The target is a bacterial cupin domain-containing protein, or possibly one domain of it: MNEKLLEIREFTGLGYQPLIDFGAWRVAILRYIDDLIPARIDQVERHNETDEVFVLIEGQAVLFLGEGGDTVTALHPQVMEPKKMYNVKRGVWHCAVLSRDASILIVENCDTGTANSDYWTLTAEMRQQIVETAHAEQPEWWG

The starting design is a 73-residue minibinder: MREFTDEEVQAYAAAKRQGDRDERLRILKYVFTGKDVDPDAAPSTAEGSERYSKLYKRLLLRLAAIGVEPHFI

Computed backbone of the complex, before any changes:
């Protein structure tokens, strides 16, 4: 297929990969990496200049939305379902835990990066909440 | 809280390229605490988390300056 007519992209590797940029927006795939299992997740992030749309393509995932301002005071879990769009609003703390076979489509501004993002390291209590939530929902997902 | 040395930034980048999570976290936590601690150790308070998070962002900016992209979600 001529790239001028149809751009085709896939990603079967690990972690986050931008695939298609156009104008202001980007489409990426997020896949499993060891940092995203419940026992190893250690941070939330927020993007101060973009919403971020998540769509579960394959596997299992739980989004966690962080409440607070400069610090995170609570985590709110959202088990992802196929065929739903989850729009994490601009400036909202979030992270995700993924099963080994998970693929998630992501749409956000193409200029999203460290300069317009913040990071907050989870306390031991919040990490334990993530582990307990993930195991209670689907104890066999997280290997 | 001290600054990362060039050697520490390069060691972190190398551990990231190798997918060695424990080594990445040991480097970061050594700069934060002055001690070699469990890579899975986490702050017990919001104040500890805030201080650690500021250190982490400084490292990410150092990595970006040498062309190493941070992990995103």
């Amino acid at each position: 297929m001529n790239e001028k007519l149809l751009e085709i992209r896939e990603f079967t590797g690990l972690g986050y990969q931008p695939l298609i940029d156009f104008g202001a927006w980007r489409v990426a795939i997020l896949r499993y990496i060891d940092d995203l299992i419940p026992a190893r997740i250690d941070q939330v992030e927020r993007h101060n200049e973009t919403d971020e749309v998540f769509v579960l393509i394959e596997g299992q995932a739980v989004l966690f939305l962080g409440e607070g301002g400069d610090t995170v005071t609570a985590l709110h879990p959202q088990v992802m379902e196929p065929k739903k769009m989850y729009n994490v609003k601009r400036g909202v703390w979030h992270c995700a835990v993924l099963s080994r076979d998970a693929s998630i489509l992501i749409v956000e501004n193409c200029d999203t990066g460290t300069a317009n993002s913040d990071y907050w390291t989870l306390t031991a209590e919040m990490r334990q909440q993530i582990v307990e939530t993930a195991h209670a929902e689907q104890p066999e997902w997280w290997g | 809280m001290r600054e990362f040395t060039d050697e520490e930034v390069q060691a972190y980048a190398a551990a990231k390229r190798q997918g060695d999570r424990d080594e990445r976290l040991r480097i970061l936590k050594y700069v934060f605490t002055g001690k070699d601690v469990d890579p899975d150790a986490a702050p017990s308070t919001a104040e500890g988390s805030e201080r650690y998070s500021k250190l982490y962002k400084r490292l990410l900016l150092r990595l970006a300056a040498i062309g190493v992209e941070p992990h995103f979600i």

The site has three parts. The binder's third helix lies along the target's T114 to T121 stretch, which presents the rings of Y119 and W120. Its second helix and the following loop face the target's D35, R40, A124 and R127. Its tail ends in a pocket lined by the target's L36, E45, H47, F54, H94 and C95. All structures and effects on binding here are a prediction model's judgments, not measurements. Every swap is in the binder, and each variant is compared with the parent sequence, the best design up to that point.

S53→Y/Y56→D ranks far lower than the starting design. In the third helix, S53 rests against the target's W120 and hydrogen-bonds to its T121, while Y56 lies on the target's Q43 and Y119. The variant cannot be placed reliably. A ring may be too large for the serine's space, and aspartate is probably a poor substitute for an aromatic surface, but either swap could be responsible.

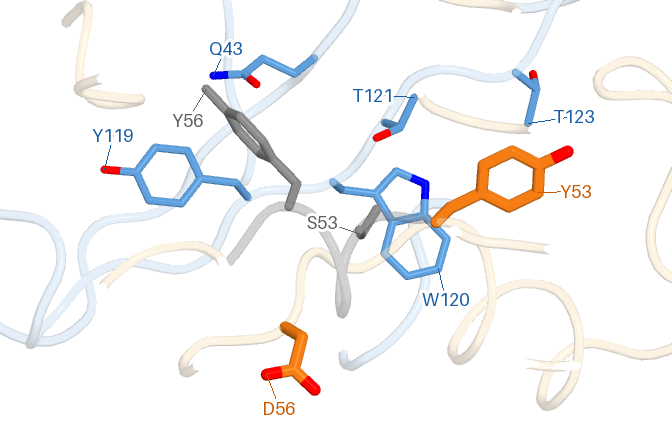
S53→Y/Y56→D, with old side chains in gray, new ones in orange and the target's Q43, Y119, W120, T121 and T123 in blue. These views use one predicted model apiece and draw its polar contacts as dashes; the text follows the consensus of the predictions, so the two can differ.

H71→R/F72→R is more likely to bind, by the model. In the tail, H71 only grazes the target, whereas R71 lies against the target's L36 and forms a salt bridge with its D35. R72 keeps the phenylalanine's contact with the target's Y16 and adds a salt bridge to its E108 and a hydrogen bond to its T112 backbone. Pairing with these acids plausibly outweighs repulsion from the target's nearby R26. Both swaps enter the parent sequence.

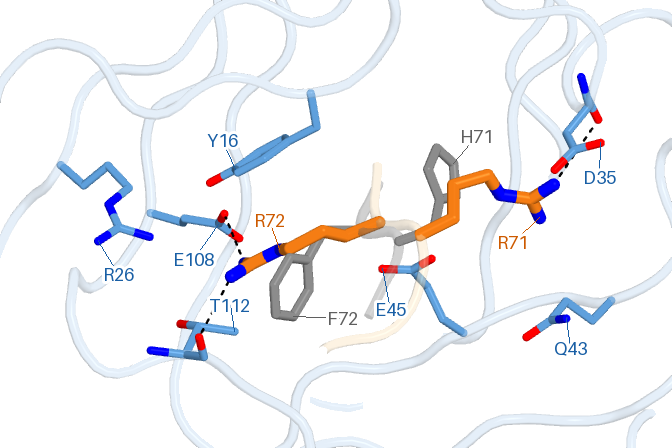
H71→R/F72→R among the target's Y16, R26, D35, E108 and T112.

R21→E/S53→V ranks far lower. The parent's R21, in the second helix, pairs with the target's D35, an acid that glutamate could repel. Valine at 53 lacks the hydroxyl that bonds to the target's T121 backbone. With no dependable structure for the variant, both explanations remain tentative.

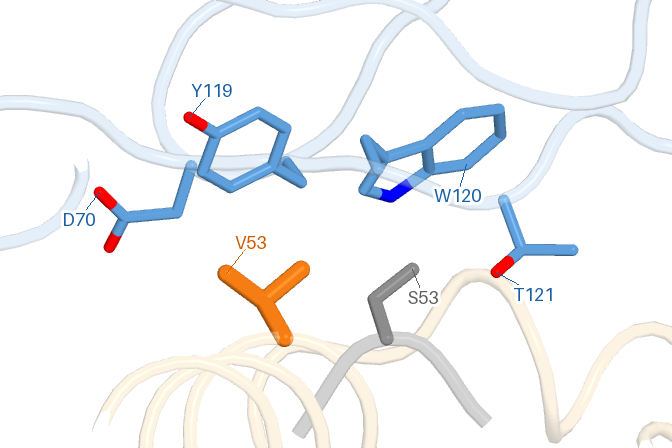
S53→V beside the target's Y119, W120 and T121.

With A42→P/R72→K, the design is less likely to bind, by the model. Proline in the loop touches the target's A124 and R127 much as alanine does. K72, however, only brushes the target and loses arginine's links to the target's E108 and T112. This suggests that the broad guanidinium group matters beyond its charge, although the proline may share the blame.

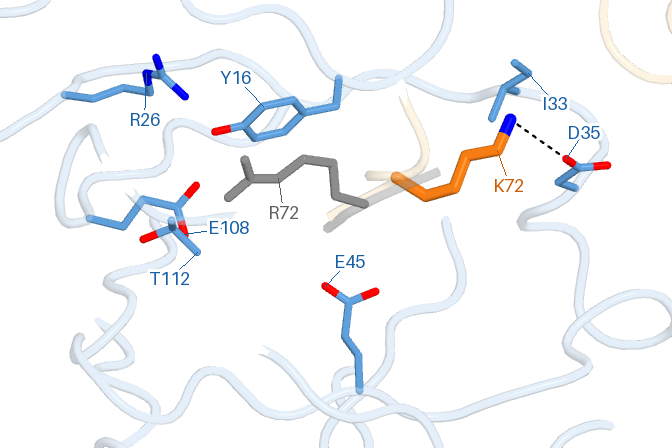
R72→K near the target's Y16, R26, E108 and T112.

R21→N/I73→V ranks higher. N21 gives up the salt bridge to the target's D35, but also removes a positive charge from beside the target's R40 and R127. The binder's D22 and K29 now pair with the target's R40 and D42, respectively. In the pocket, the smaller V73 trades the target's L30 and L36 for its F54, and the binder's backbone gains hydrogen bonds to the target's H47 and H94. Either rearrangement could supply the gain, and both swaps are carried forward.

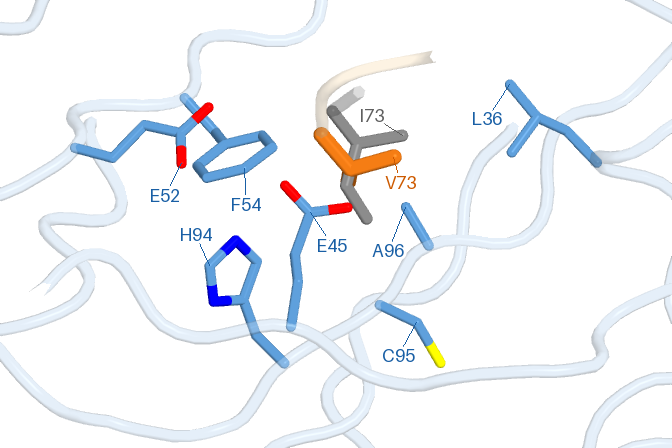
I73→V among the target's L36, E45, F54, H94, C95 and A96.

N21→R/S49→A ranks lower. S49, in the third helix, hydrogen-bonds to the backbone of the target's T121 and T123. Alanine stays against the target's W120 but cannot make those bonds. Meanwhile R21 brings like charge back beside the target's R40, and the salt bridges made by the binder's K29 and D40 disappear. The two effects cannot be separated here.

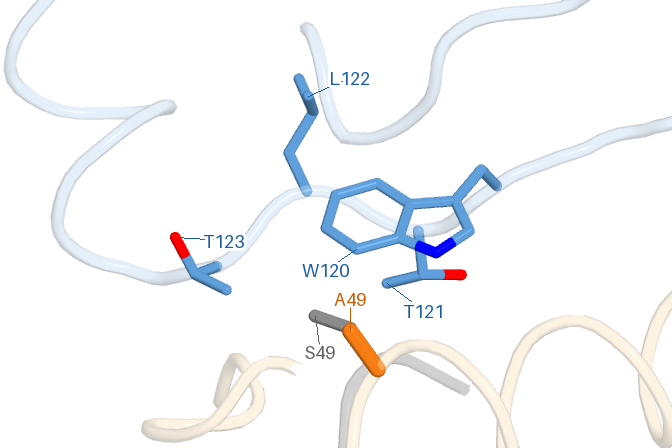
S49→A alongside the target's W120, T121, L122 and T123.

By the model, A41→R/R72→F is less likely to bind. Loop position 41 hardly reaches the target with either side chain. F72 settles against the target's D35, abandoning arginine's contacts with the target's Y16, E108 and T112, and the neighboring tail residues shift. As with lysine, loss of those polar links is the likelier cause.

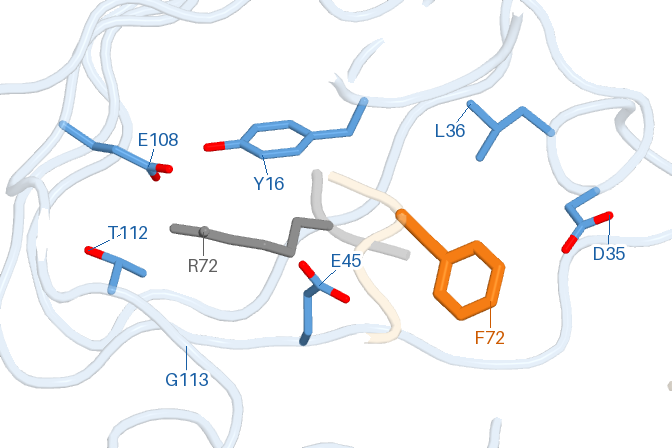
R72→F with the target's Y16, D35, E108 and T112.

D22→H/R24→K ranks lower than the parent sequence. Both positions are in the second helix, where D22 pairs with the target's R40 and R24 with the target's D35. Histidine finds no lasting partner, and lysine scarcely reaches the aspartate. The loss of these complementary charge pairs probably explains the decline, and even the swap that conserves charge fails to conserve the contact.

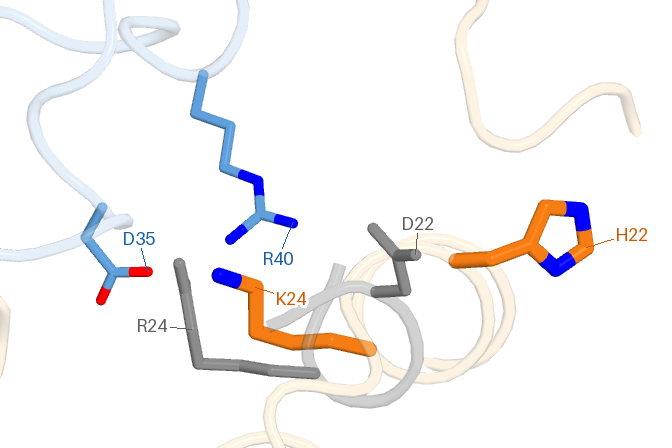
D22→H/R24→K opposite the target's D35 and R40.

N21→R/L28→P/V73→I is more likely to bind, by the model. R21 recovers its salt bridge to the target's D35 as the binder's D22 and K29 lose theirs. I73 reaches the target's L30 again while retaining contact with its F54, C95 and A96. In the second helix, a leucine with only glancing contact gives way to a proline with no stable contact. Since the other two swaps merely undo an earlier favorable pair, the net gain points to proline, perhaps acting on the shape of the helix; its contacts offer no explanation. All three swaps pass into the parent sequence.

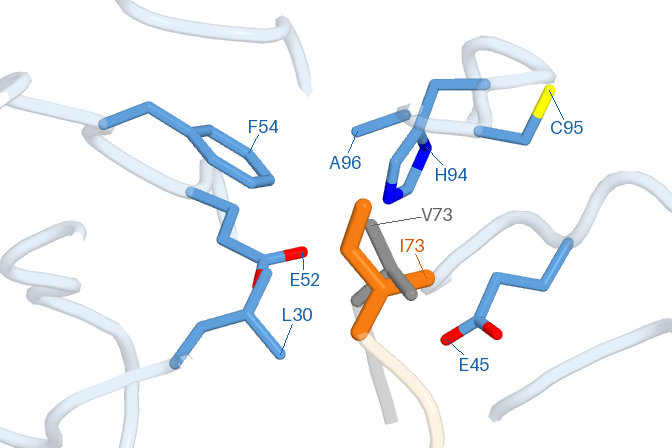
V73→I surrounded by the target's L30, E45, F54, H94, C95 and A96.

S49→L/E69→Q ranks far lower. In the parent, S49 bonds to the target's T121 backbone, and E69, in the tail, bonds to the target's T114. No trustworthy bound arrangement emerges for the variant. Leucine removes a hydroxyl and may crowd the target's W120, while neutral glutamine may be a weaker hydrogen-bond acceptor than glutamate.

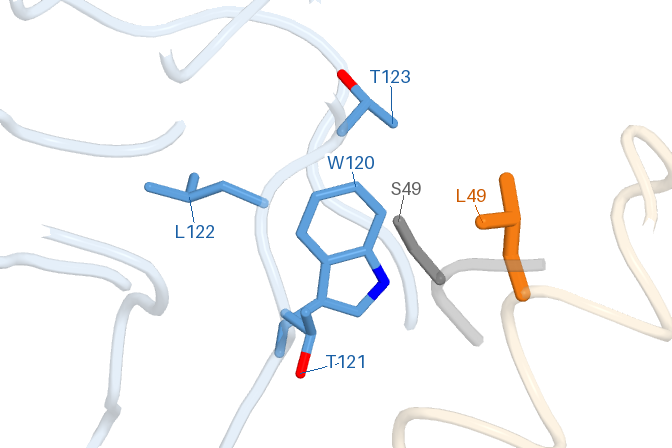
S49→L, laid onto the parent's pose, beside the target's W120, T121, L122 and T123.

L60→V/L61→I ranks about level with the parent sequence, which stays as it is. V60 preserves the third helix's contact with the target's Y119 and also meets its T114. I61 withdraws from that threonine, but the binder's A64 moves against it. This part of the helix seems able to redistribute its packing at little cost.

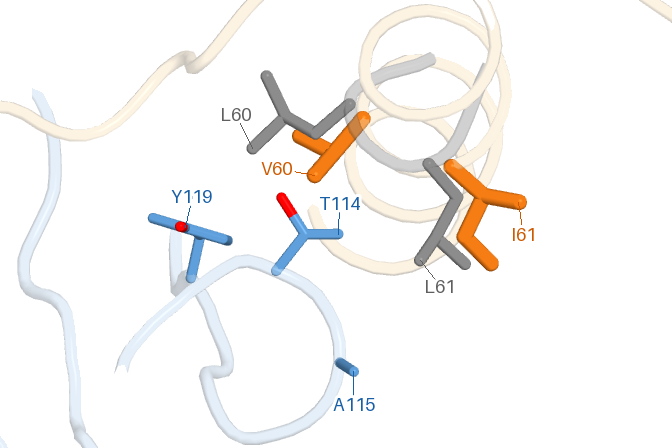
L60→V/L61→I facing the target's T114, A115 and Y119.

S49→V/R71→H is far less likely to bind, by the model. Valine still touches the target's W120 but forfeits the bond to its T121 backbone, and the binder's A42 and P43 lose their hold on the target's A124. In this parent, R71 pairs with the target's E52 and E108; histidine instead rests on the target's D35 and L36 with no salt bridge. Polar anchors thus vanish in two separate regions, which may account for the size of the drop.

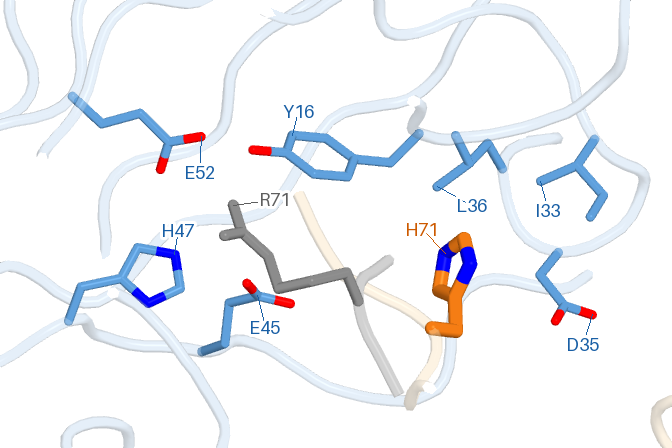
R71→H near the target's Y16, D35, L36 and E52.

S53→W/E69→M ranks far lower. The swaps remove the side chains that hydrogen-bond to the target's T121 and T114, and the model cannot settle on a complex. Tyrosine, valine and tryptophan at 53 have now each accompanied this result. That suggests a tight space suited to serine, although each came with another swap.

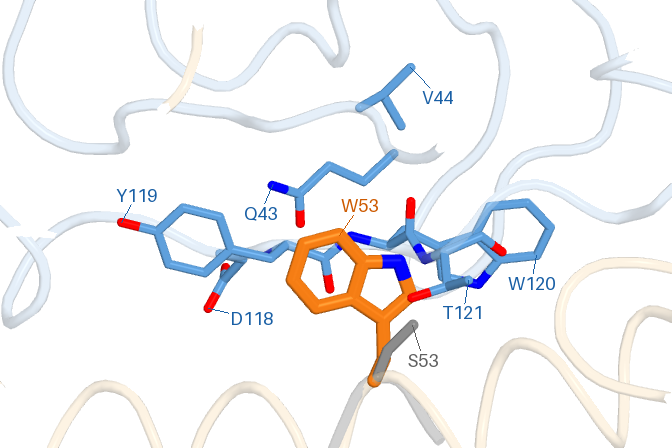
S53→W, superimposed on the parent's pose, with the target's Q43, Y119, W120 and T121.

Y52→M/L60→A ranks higher. Methionine lies against the target's T121 just as tyrosine does, and alanine surrenders most of leucine's contact with the target's Y119. Elsewhere on the third helix, Y56 gains contact with that ring, A64 meets the target's T114, and S49 adds a bond to the target's T123 backbone. Less bulk may let the whole helix seat more closely, though neither swap can be credited alone. Both join the parent sequence.

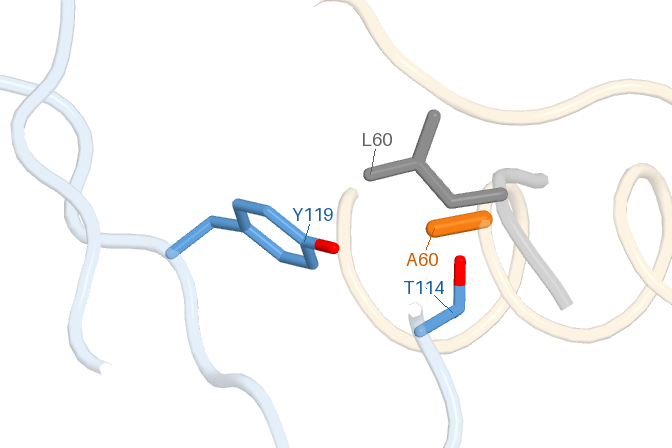
L60→A next to the target's T114 and Y119.

P28→L/S44→E is much less likely to bind, by the model. Neither proline nor leucine at 28 holds a contact, and in the loop, glutamate only skims the target's A124 where serine has no regular partner. The binder's D40 does lose its backbone bond to the target's R127, but direct contacts explain little of so large a fall. A change in the binder's own conformation is possible and would fit the earlier evidence for proline.

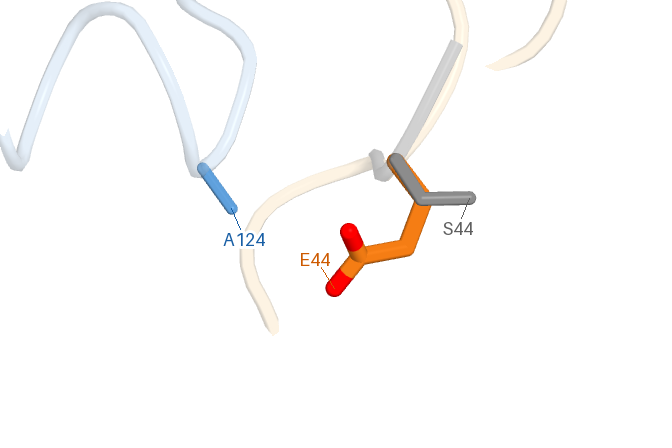
S44→E beside the target's A124.

A46→M/S49→A ranks far lower. Early in the third helix, methionine makes fuller contact with the target's W120 than alanine does. A49, however, again lacks serine's bonds to the backbone of the target's T121 and T123, and the binder's R21 leaves the target's R40. The added nonpolar contact apparently cannot replace those bonds, and its bulk may itself displace the helix.

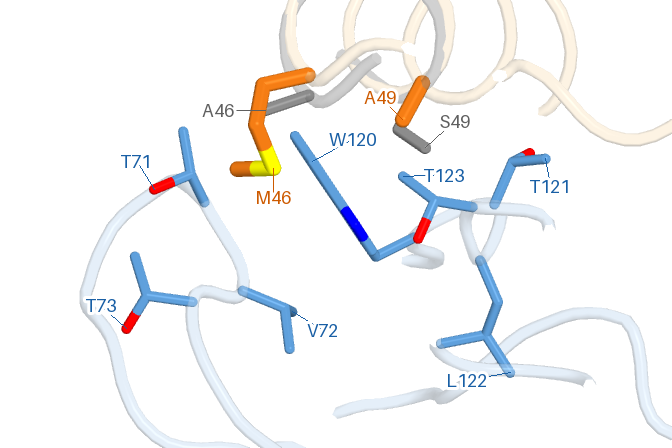
A46→M/S49→A near the target's T71, W120, T121 and T123.

A46→F/K57→N/E69→Q is far less likely to bind, by the model. F46 extends beyond alanine's reach to lie on the target's T71 and W120. Farther along the helix, N57 bonds to the target's Y119 backbone but loses lysine's salt bridge to the target's D118 and bond to its S117. Q69 lets go of the target's T114. The missing charged side chains are plausible causes, though a larger residue at 46 could also contribute.

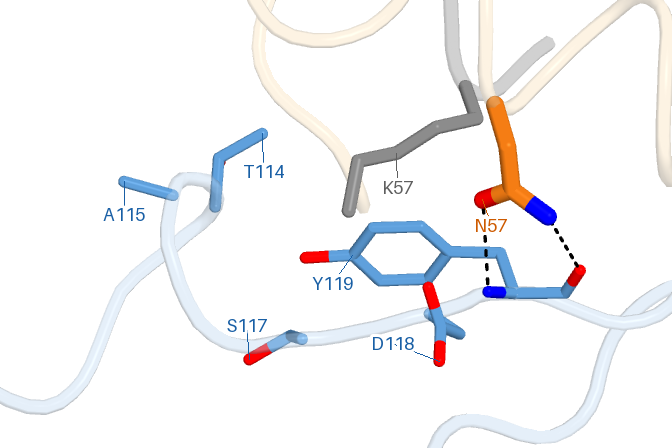
K57→N with the target's T114, A115, S117, D118 and Y119.

R71→H/I73→V ranks far lower. Here the parent's R71 lies along the target's D35 and L36 and bonds to the aspartate's backbone, whereas histidine makes only marginal contact. V73 remains in the pocket but no longer reaches the target's L30 or L36. Valine has appeared in a favorable variant and this histidine in another steep decline, so suspicion falls mainly on position 71.

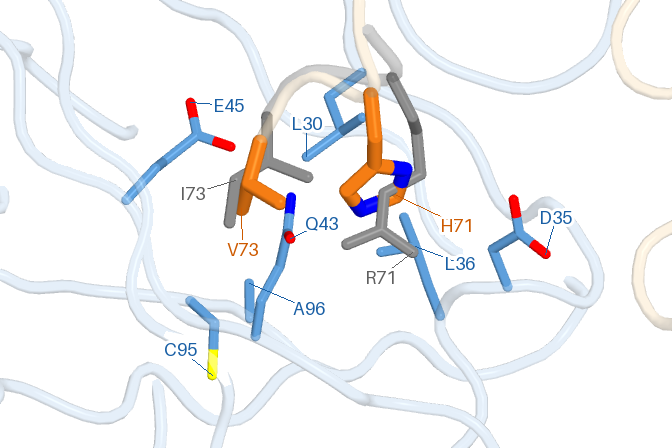
R71→H/I73→V among the target's L30, D35, L36, E45, C95 and A96.

The best design overall is the Y52→M/L60→A variant. It ranks far higher than the start and differs from it by L28→P/Y52→M/L60→A/H71→R/F72→R.

Its sequence is: MREFTDEEVQAYAAAKRQGDRDERLRIPKYVFTGKDVDPDAAPSTAEGSERMSKLYKRLALRLAAIGVEPRRI

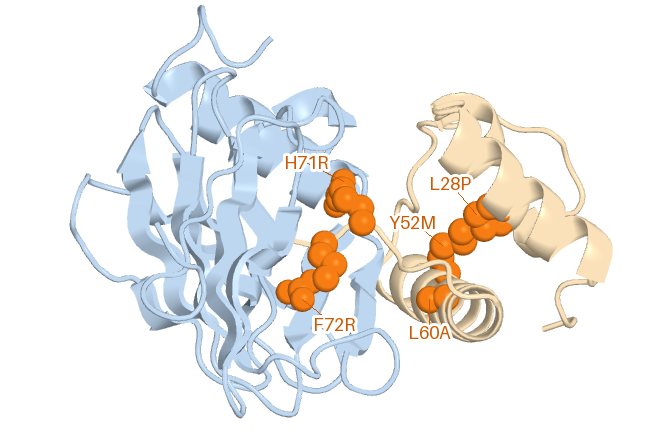
The whole final complex, with the target in pale blue, the binder in pale orange and the side chains that differ from the start as orange spheres.

Against this target, the predictions favor a closely seated helix held by polar side chains. Serines at binder positions 49 and 53 fit beside the target's W120 while bonding to its backbone, and every variant replacing either ranks lower. The binder's Y56 lies on the target's Y119, its K57 pairs with the target's D118, and its E69 bonds to the target's T114. Reduced bulk is favored at binder positions 52 and 60 taken together, and proline at 28 appears to help without a steady contact.

In the tail, the predictions favor arginines at 71 and 72, within reach of the target's D35 and E108, followed by a branched nonpolar residue at 73 for the pocket. Isoleucine and valine both occur there in favorable variants. In the second helix, R24 pairs with the target's D35, while the evidence at position 21 is mixed.

Because the swaps come in groups, the cautions are inferences. The predictions argue against larger or nonpolar replacements for the two serines, bulk at 46, neutral residues at 57 or 69, histidine at 71, and lysine as a stand-in for a salt-bridging arginine.